Design review of a minibinder against an Archangium AgmX/PglI C-terminal domain-containing protein

The starting design was a helical minibinder of 68 residues, seated with its first two helices against a largely helical patch of the target, an AgmX/PglI C-terminal domain-containing protein from Archangium. The target sequence used here may represent a single domain of that protein.

Target sequence: VPPAAEPPSSIEEGEEPMPELPPGTWDPEEVRVALRAVQPLVRECLVDAALRHPGAQTVRLRFTLEARGERGGFQRPEVVESTLQDPFVLACLLDAFADTQFSAPPGKAPLTLTHPFHFRPRKDGGP

Starting binder sequence: QSLSKREKERRLRRLYEKFGLSDDEFIDIYRYGRRKSRGQRNDDQLAAVKAALARLLVRRGEDPSEIQ

Computed backbone of the complex, before any changes:
């Protein structure tokens, strides 16, 4: 009997609905692939942030999905809103986006999105 | 002895406060230094950020010899 999958996280992350996308550009699943690809590095930043910052926090990032060949990336990430006053965490998040690549179909026009990350320390899972 | 990640970040926070850096200024030099020293030890990473800070201070017309 396989064990139940457990999230290995000391934080609780908020749920965000997929934003509506312009027709004829990126499909929602292609955007989901990109967002899933950045999650491991983003989560590392948010876990670190939760060690120093109690309570619920939100960081809103703007970035542009771009594809070249069969690879996609996040261009020009920027913080547009943050409840955190911690430039270390913000830098970590910007690098997480800049460092992430994902599979993308060729010929997609650039797509600029703004996406929030809601999180807080998990009370029952932490030290 | 090598520098721990926490000690590196503590020293960087002191520099951020000492020179009155804006968040944007600190983010820029911190990201630059991390990229230039990717995969290196924490004290090398700290040195790369200090080099970026020195260039920022020169652009501001301030004395980079005050970086420790």
């Amino acid at each position: 009997v396989p064990p139940a999958a457990e999230p290995p996280s000391s934080i609780e992350e908020g749920e965000e609905p997929m934003p509506e996308l312009p027709p004829g550009t990126w499909d929602p699943e292609e955007v989901r692939v990109a967002l899933r690809a950045v999650q491991p590095l983003v989560r590392e930043c948010l876990v670190d942030a939760a060690l120093r910052h109690p309570g619920a926090q939100t960081v809103r990032l703007r970035f542009t999905l771009e594809a070249r060949g069969e690879r996609g990336g996040f261009q020009r990430p920027e913080v547009v809103e943050s409840t955190l006053q911690d430039p270390f965490v913000l830098a970590c998040l910007l690098d997480a986006f800049a460092d992430t690549q994902f599979s993308a179909p060729p010929g997609k026009a650039p797509l600029t999105l703004t996406h929030p990350f809601h999180f807080r320390p998990r009370k029952d899972g932490g030290p | 002895q090598s520098l721990s990640k926490r000690e590196k970040e503590r020293r960087l926070r002191r520099l951020y406060e000492k020179f009155g850096l804006s968040d944007d200024e600190f983010i820029d030099i911190y990201r630059y230094g991390r990229r230039k020293s990717r995969g290196q030890r924490n004290d090398d990473q700290l040195a790369a950020v200090k080099a970026a800070l020195a260039r920022l201070l020169v652009r501001r017309g301030e004395d980079p010899s005050e970086i420790q």

Binder E9, L12 and R13 in helix 1, together with F26 and Y30 in helix 2, gathered around target F88. Binder Y16, D23, F26 and I27 lay against target P87, while I27, Y30 and R31 met target A91. Charged residues flanked this nonpolar center. On one side, binder R31, R34 and R35 formed salt bridges with target D95. On the other, binder R13 paired with target D86 but sat near the like charge of target R52, and binder E9 sat near the like charge of target D48.

All structures and binding changes described here are a computational model's predictions, not measurements. Each mutant was made from the best design at that point, called the baseline, and compared with it.

Mutant 1. Y16I/I27Y scored far below the starting design. Binder Y16 had rested on target P87, and binder I27 had fitted against P87, L90 and A91. The mutant could not be placed reliably, so its contacts are unknown. A tyrosine may be too bulky for the close fit at position 27, but its effect cannot be separated from the loss of the ring at position 16.

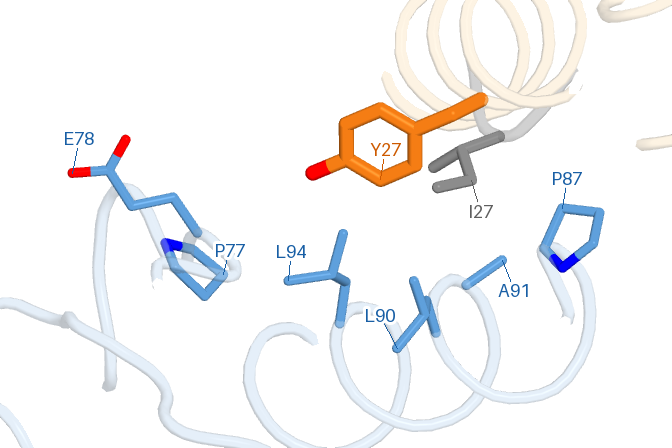
Binder I27Y near target P87, L90, A91 and L94, with the old side chain in gray, the new one in orange and target residues in blue. Dashes in these pictures mark polar contacts in a single prediction; the text goes by what most predictions agree on, which may be fewer bonds.

Mutant 2. F26W/Y30W/R34E/R38P was computed to be strongly unfavorable. Binder F26 and Y30 had covered target P87, F88 and A91 between them, R34 had paired with target D95, and the loop residue R38 had grazed target D99. No dependable arrangement of the new complex emerged. Larger rings could crowd the center and a glutamate could repel D95, though neither change was tested alone.

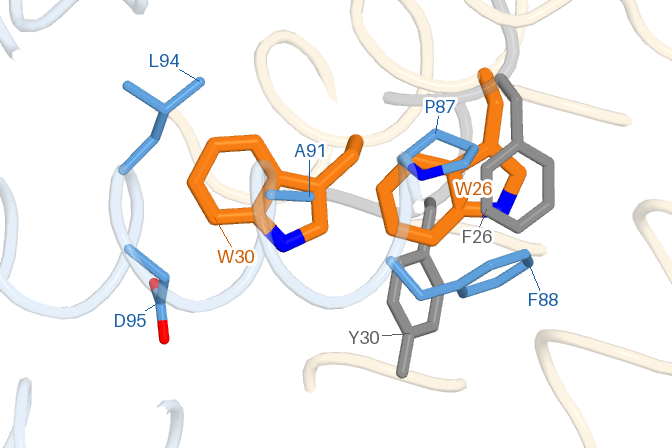
Binder Y30W and F26W beside target P87, F88 and A91.

Mutant 3. R13S/Y16H/I27V/R35L scored about level with the baseline and was not kept. Binder S13 lost the salt bridge to target D86 and only brushed F88, but it also removed a positive charge from beside target R52. Binder H16 and L35 made no lasting contact, giving up target P87 and D95 respectively, and the shorter V27 held P87 and A91 without reaching L90. Either the lost contacts mattered little or a gain among these mutations offset them.

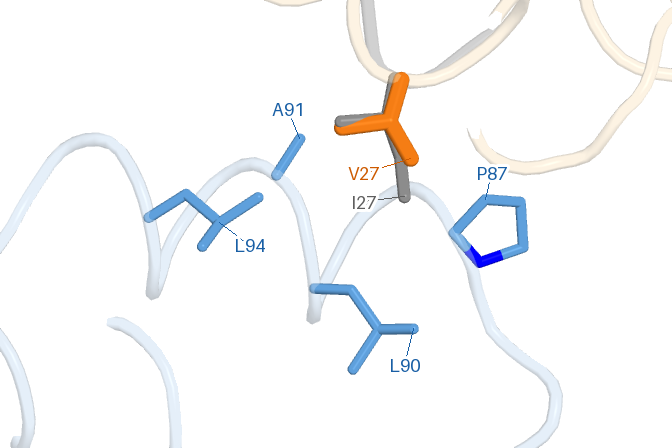
Binder I27V facing target P87, L90, A91 and L94.

Mutant 4. By the model, R6Y/L12F/F26Y/I27V was much less likely to bind. Binder R6 had had no regular partner, whereas L12, F26 and I27 had all sat on the nonpolar patch around target P87 and F88. The mutant's position on the target was uncertain. Since I27V had been tolerated in mutant 3, the larger side chains at positions 12 and 26 are the more plausible causes.

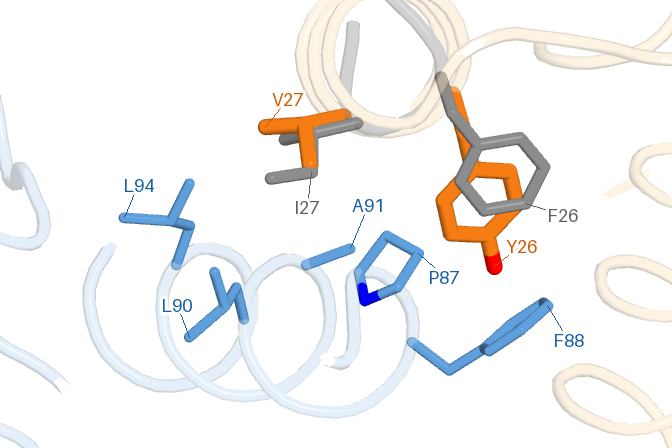
Binder I27V and F26Y with target P87, F88, L90 and A91.

Mutant 5. R13L/D23W/F26Y/R35Y scored far below the baseline. It removed the binder arginines that had paired with target D86 and D95, and enlarged two side chains that had touched target P87. The model gave no trustworthy placement. Mutant 3 had lost the same arginines at no net cost, which suggests trouble from the tryptophan at position 23 or the added hydroxyl at position 26, without establishing either.

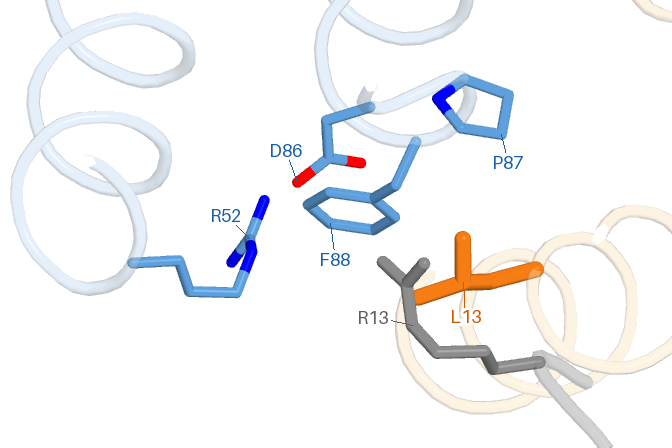
Binder R13L among target R52, D86, P87 and F88.

Mutant 6. D23N was computed to be roughly neutral, and the baseline stood. Early in binder helix 2, the asparagine lay against target P87 just as the aspartate had. The two side chains are similar in size and shape, so the negative charge seems to have mattered little in this setting.

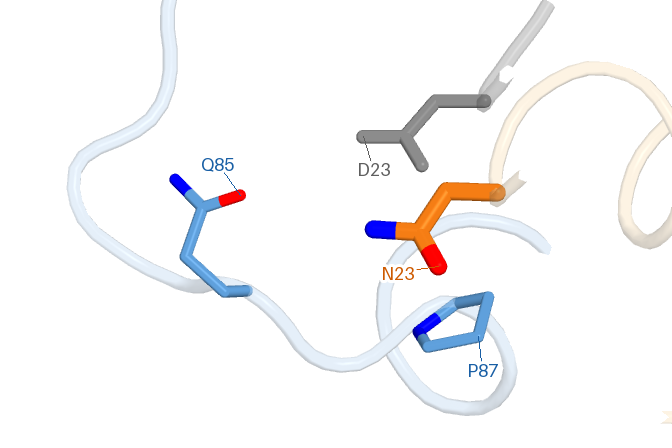
Binder D23N next to target Q85 and P87.

Mutant 7. R13A scored above the starting design and became the baseline. In binder helix 1, the arginine had leaned on target F88 and paired with D86, at the price of approaching target R52. Alanine retained only a light touch on F88. Arginine here thus brought both attraction and repulsion, and in this sequence its costs apparently outweighed its benefits. A salt bridge in a structure does not by itself show that a residue helps.

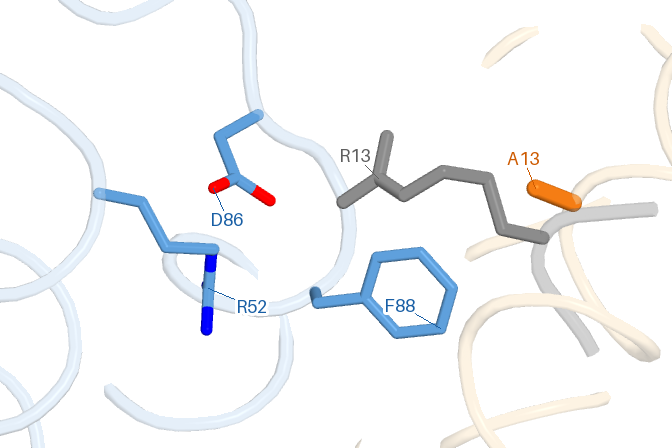
Binder R13A with target R52, D86 and F88.

Mutant 8. E9K/L12M/K36E/Q45F was computed to be unfavorable. Binder K9 turned the like-charge approach to target D48 into a salt bridge, but now sat near the positive target R52, and binder K5 lost its own bridge to D48. Binder K9 and M12 both stayed against target F88, while positions 36 and 45 remained out of contact. The charge reversal may simply have exchanged one conflict for another, although the other mutations could also have contributed.

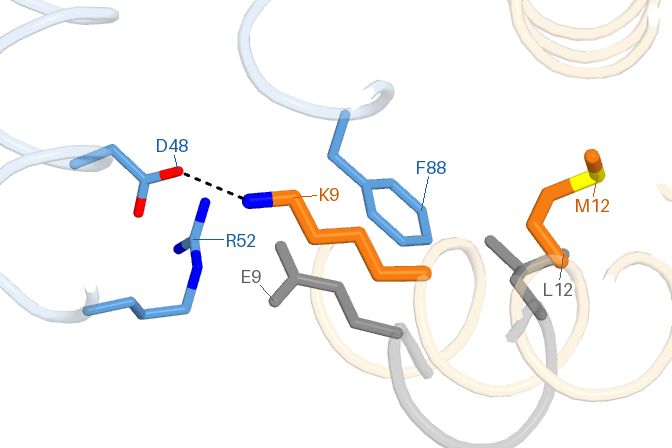
Binder E9K and L12M near target D48, R52 and F88.

Mutant 9. With D28A/A51E the design was more likely to bind, by the model, and both mutations joined R13A in the baseline. Neither position 28 in binder helix 2 nor position 51 in helix 3 held a contact with the target, before or after. Elsewhere, binder R35 gained close packing against target D95. Alanine favors a helix more than aspartate does and may have steadied helix 2, but direct contacts do not explain the gain, and the two mutations were not separated.

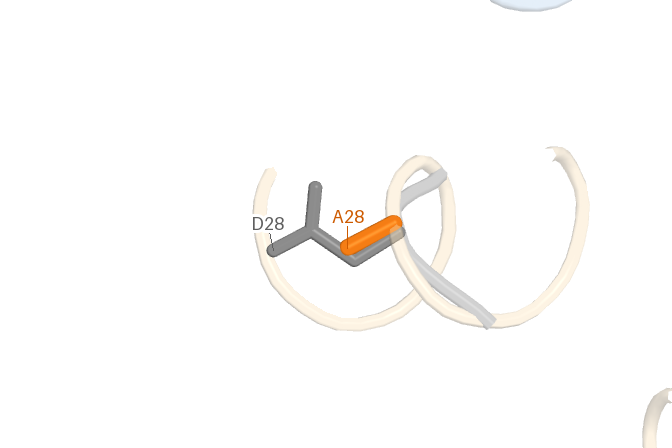
Binder D28A, with no target residue near enough to be drawn.

Mutant 10. A13S/F26W/Y30L/R35Y scored far below the new baseline. Binder W26 kept target P87 but lost F88, and binder E9 also came away from F88. Binder Y35 gave up the arginine's packing on target D95 and its salt bridges to D95 and D99. Binder L30 still met F88 and A91, and S13 skimmed F88 as alanine had. Poorer coverage of the target's aromatic ring and less pairing with its acidic edge could both account for the drop.

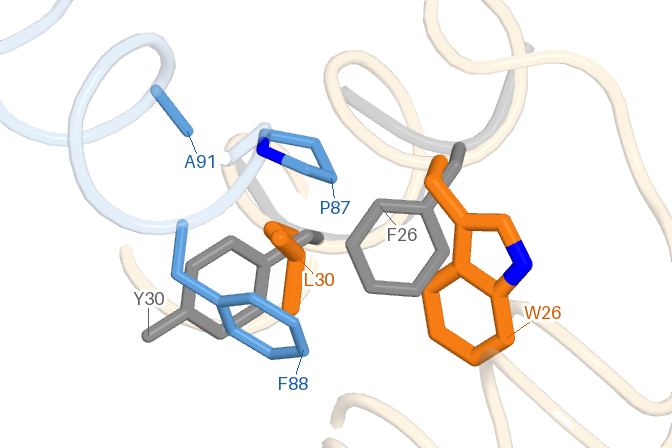
Binder Y30L and F26W alongside target P87, F88 and A91.

Mutant 11. The combination E9M/L12Y/F26A/R34P was computed to be highly unfavorable. Binder E9, L12 and F26 had all touched target F88, and R34 had bridged to target D95. No reliable complex was predicted for the mutant. Alanine removes the ring at position 26, and proline both removes the charge at position 34 and tends to break a helix, so there were several likely sources of harm.

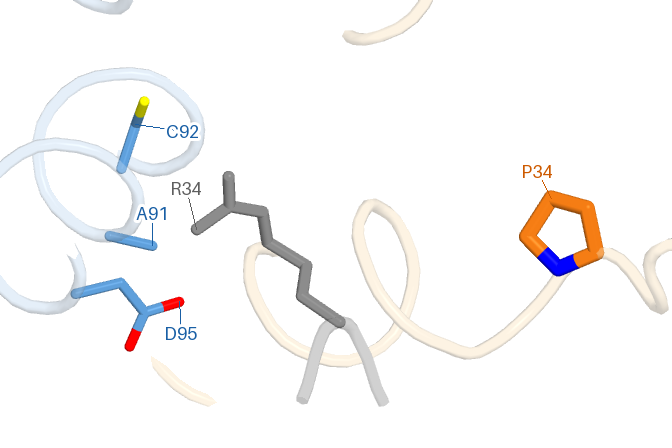
Binder R34P, laid onto the earlier design's pose, near target A91, C92 and D95.

Mutant 12. Y30H/R34L left the design far less likely to bind, by the model. These positions lie one turn apart in binder helix 2, where Y30 had covered target F88 and A91 and R34 had paired with D95. The mutant had no well-defined placement. It put a smaller, more polar ring over nonpolar surface and a nonpolar side chain opposite an acid, and either mismatch could have been responsible.

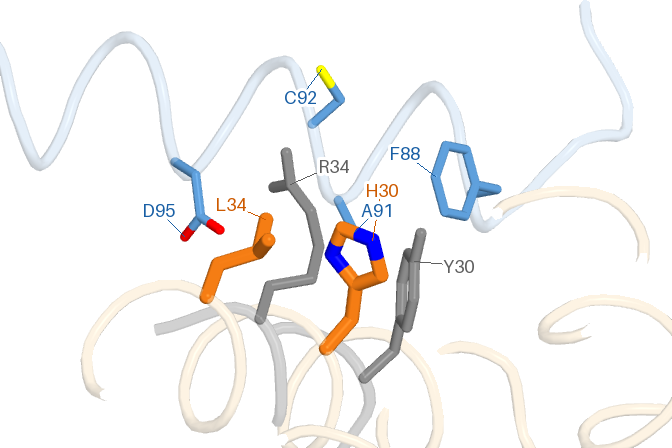
Binder Y30H and R34L with target F88, A91, C92 and D95.

Mutant 13. I29V/R34K/Q45V/E62D scored below the baseline. Binder K34 preserved the salt bridge to target D95, and positions 29, 45 and 62 stayed clear of the target, but the neighboring binder R35 no longer packed against D95. Lysine keeps arginine's charge without its broad, flat hydrogen-bonding group, which may suit this site less well. Indirect effects of the other mutations, including two valines placed in helices, are also possible.

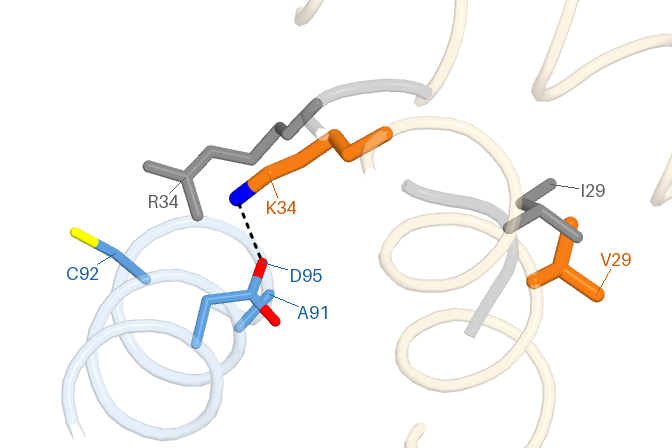
Binder R34K and I29V, shown with target A91, C92 and D95.

Mutant 14. A13R/E62D was computed to be strongly unfavorable. The restored binder R13 regained target D86 and F88, along with its closeness to target R52. Binder D62, in a loop, made no contact, and R35 again lost its packing on target D95. The direction agreed with mutant 7, but E62D was also present in mutant 13, so the arginine cannot be assigned the whole loss.

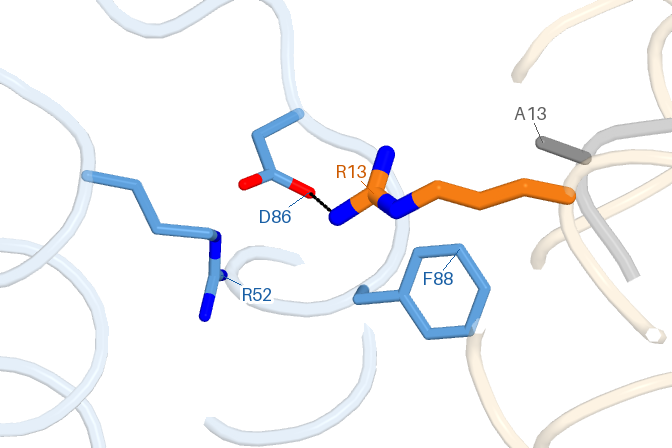
Binder A13R beside target R52, D86 and F88.

Mutant 15. L12M/K18R/R34K/D43E scored far below the baseline. Binder M12 still lay on target F88, K34 still paired with target D95, and positions 18 and 43 had no lasting partners. The one visible loss was the packing of binder R35 on D95, which hardly explains so large a drop. L12M and R34K had each appeared in an earlier unfavorable mutant, so neither should be assumed harmless because it looks conservative.

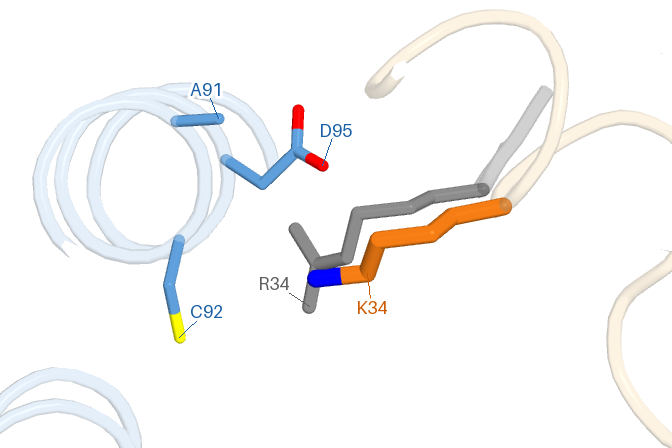
Binder R34K opposite target A91, C92 and D95.

Mutant 16. R10A/A13R/Y16K/D23N was computed to be favorable and was carried forward as the baseline. Binder N23 formed a hydrogen bond to the backbone of target Q85, where D23 had by then had no persistent contact. Binder R13 again engaged target D86 and F88 while lying near R52, and positions 10 and 16 held no contact on either side of the change. D23N alone had been neutral and arginine at position 13 had earlier scored below alanine, so the gain appears to depend on the surrounding sequence. Removing the nearby charge of binder R10 might have made R13 easier to accommodate, but no mutant isolated that effect.

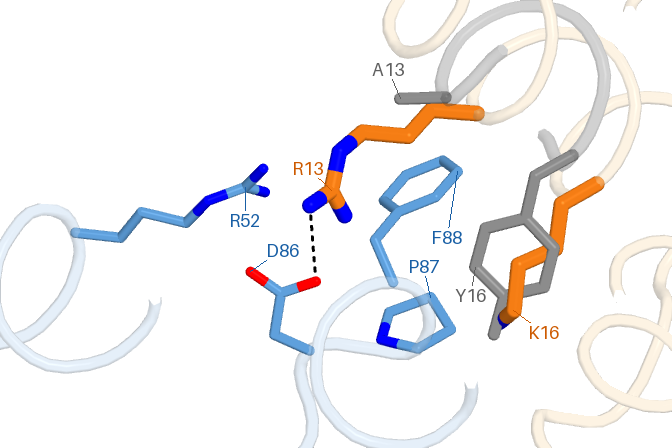
Binder A13R and Y16K near target R52, D86, P87 and F88.

Mutant 17. By the model, E9R/R34A was much less likely to bind. In this baseline, binder E9 had formed a salt bridge with target R52 while resting on F88, and binder R34 had paired with target D95. The mutant could not be positioned with any certainty. Arginine at position 9 would be expected to repel R52, and alanine cannot pair with D95, so both flanks of the interface may have suffered at once.

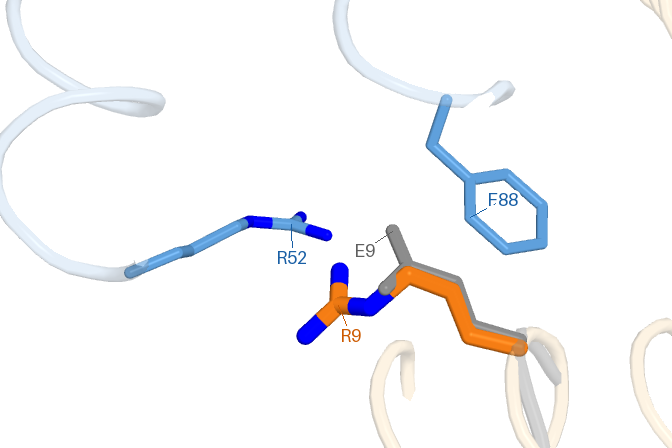
Binder E9R, superimposed on the earlier design's pose, with target R52 and F88.

Mutant 18. Q40M scored about the same as the baseline and was not adopted. Neither glutamine nor methionine at this binder loop position engaged the target. Binder K5 ceased to lie near the like charge of target R52, but that brought no evident benefit.

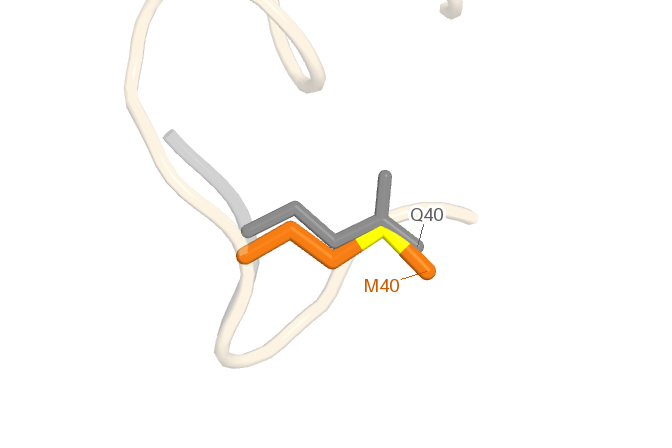
Binder Q40M, with no target residue close enough to appear.

The best design overall was mutant 16, which scored far above the start and had a confidently predicted interface. It carried R10A/Y16K/D23N/D28A/A51E, with position 13 back at its original arginine.

Final binder sequence: QSLSKREKEARLRRLKEKFGLSNDEFIAIYRYGRRKSRGQRNDDQLAAVKEALARLLVRRGEDPSEIQ

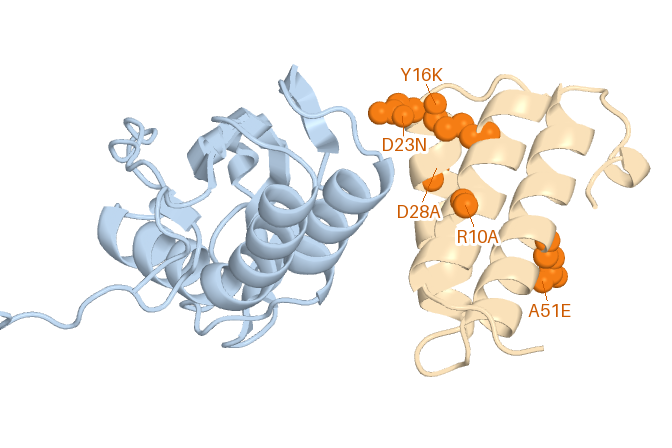
The whole final complex, with the target in pale blue, the binder in pale orange and the side chains that differ from the start as orange spheres.

For this target, the predictions favor a close nonpolar fit over P87, F88, L90 and A91, supplied by binder L12, F26, I27 and Y30. That means aliphatic side chains at positions 12 and 27, phenylalanine at 26 and tyrosine at 30. Every mutant that altered position 12, 26 or 30 scored lower, although always with other mutations present. Valine at position 27 was tolerated in one combination, while added bulk in this center never accompanied a gain.

Around that center, the predictions favor matched charges. Binder arginines at 31, 34, 35 and 38 served target D95 and D99, with R31 also lying across A91 and L94. Every mutant that replaced R34 scored lower, even with lysine, whereas R35 was once replaced without net loss. On the opposite flank, the preferred design had glutamate at binder position 9 against target R52 and F88, and asparagine at 23 reaching the backbone of target Q85. Binder position 13, between target D86 and R52, accepted alanine or arginine depending on the rest of the sequence and is worth retesting whenever its neighbors change.

Positions outside the interface also deserve attention, since D28A/A51E improved predicted binding without touching the target. The predictions argue against larger rings in the nonpolar center, a positive charge at binder position 9, proline within helix 2, and the loss of the arginine at position 34 that faces target D95.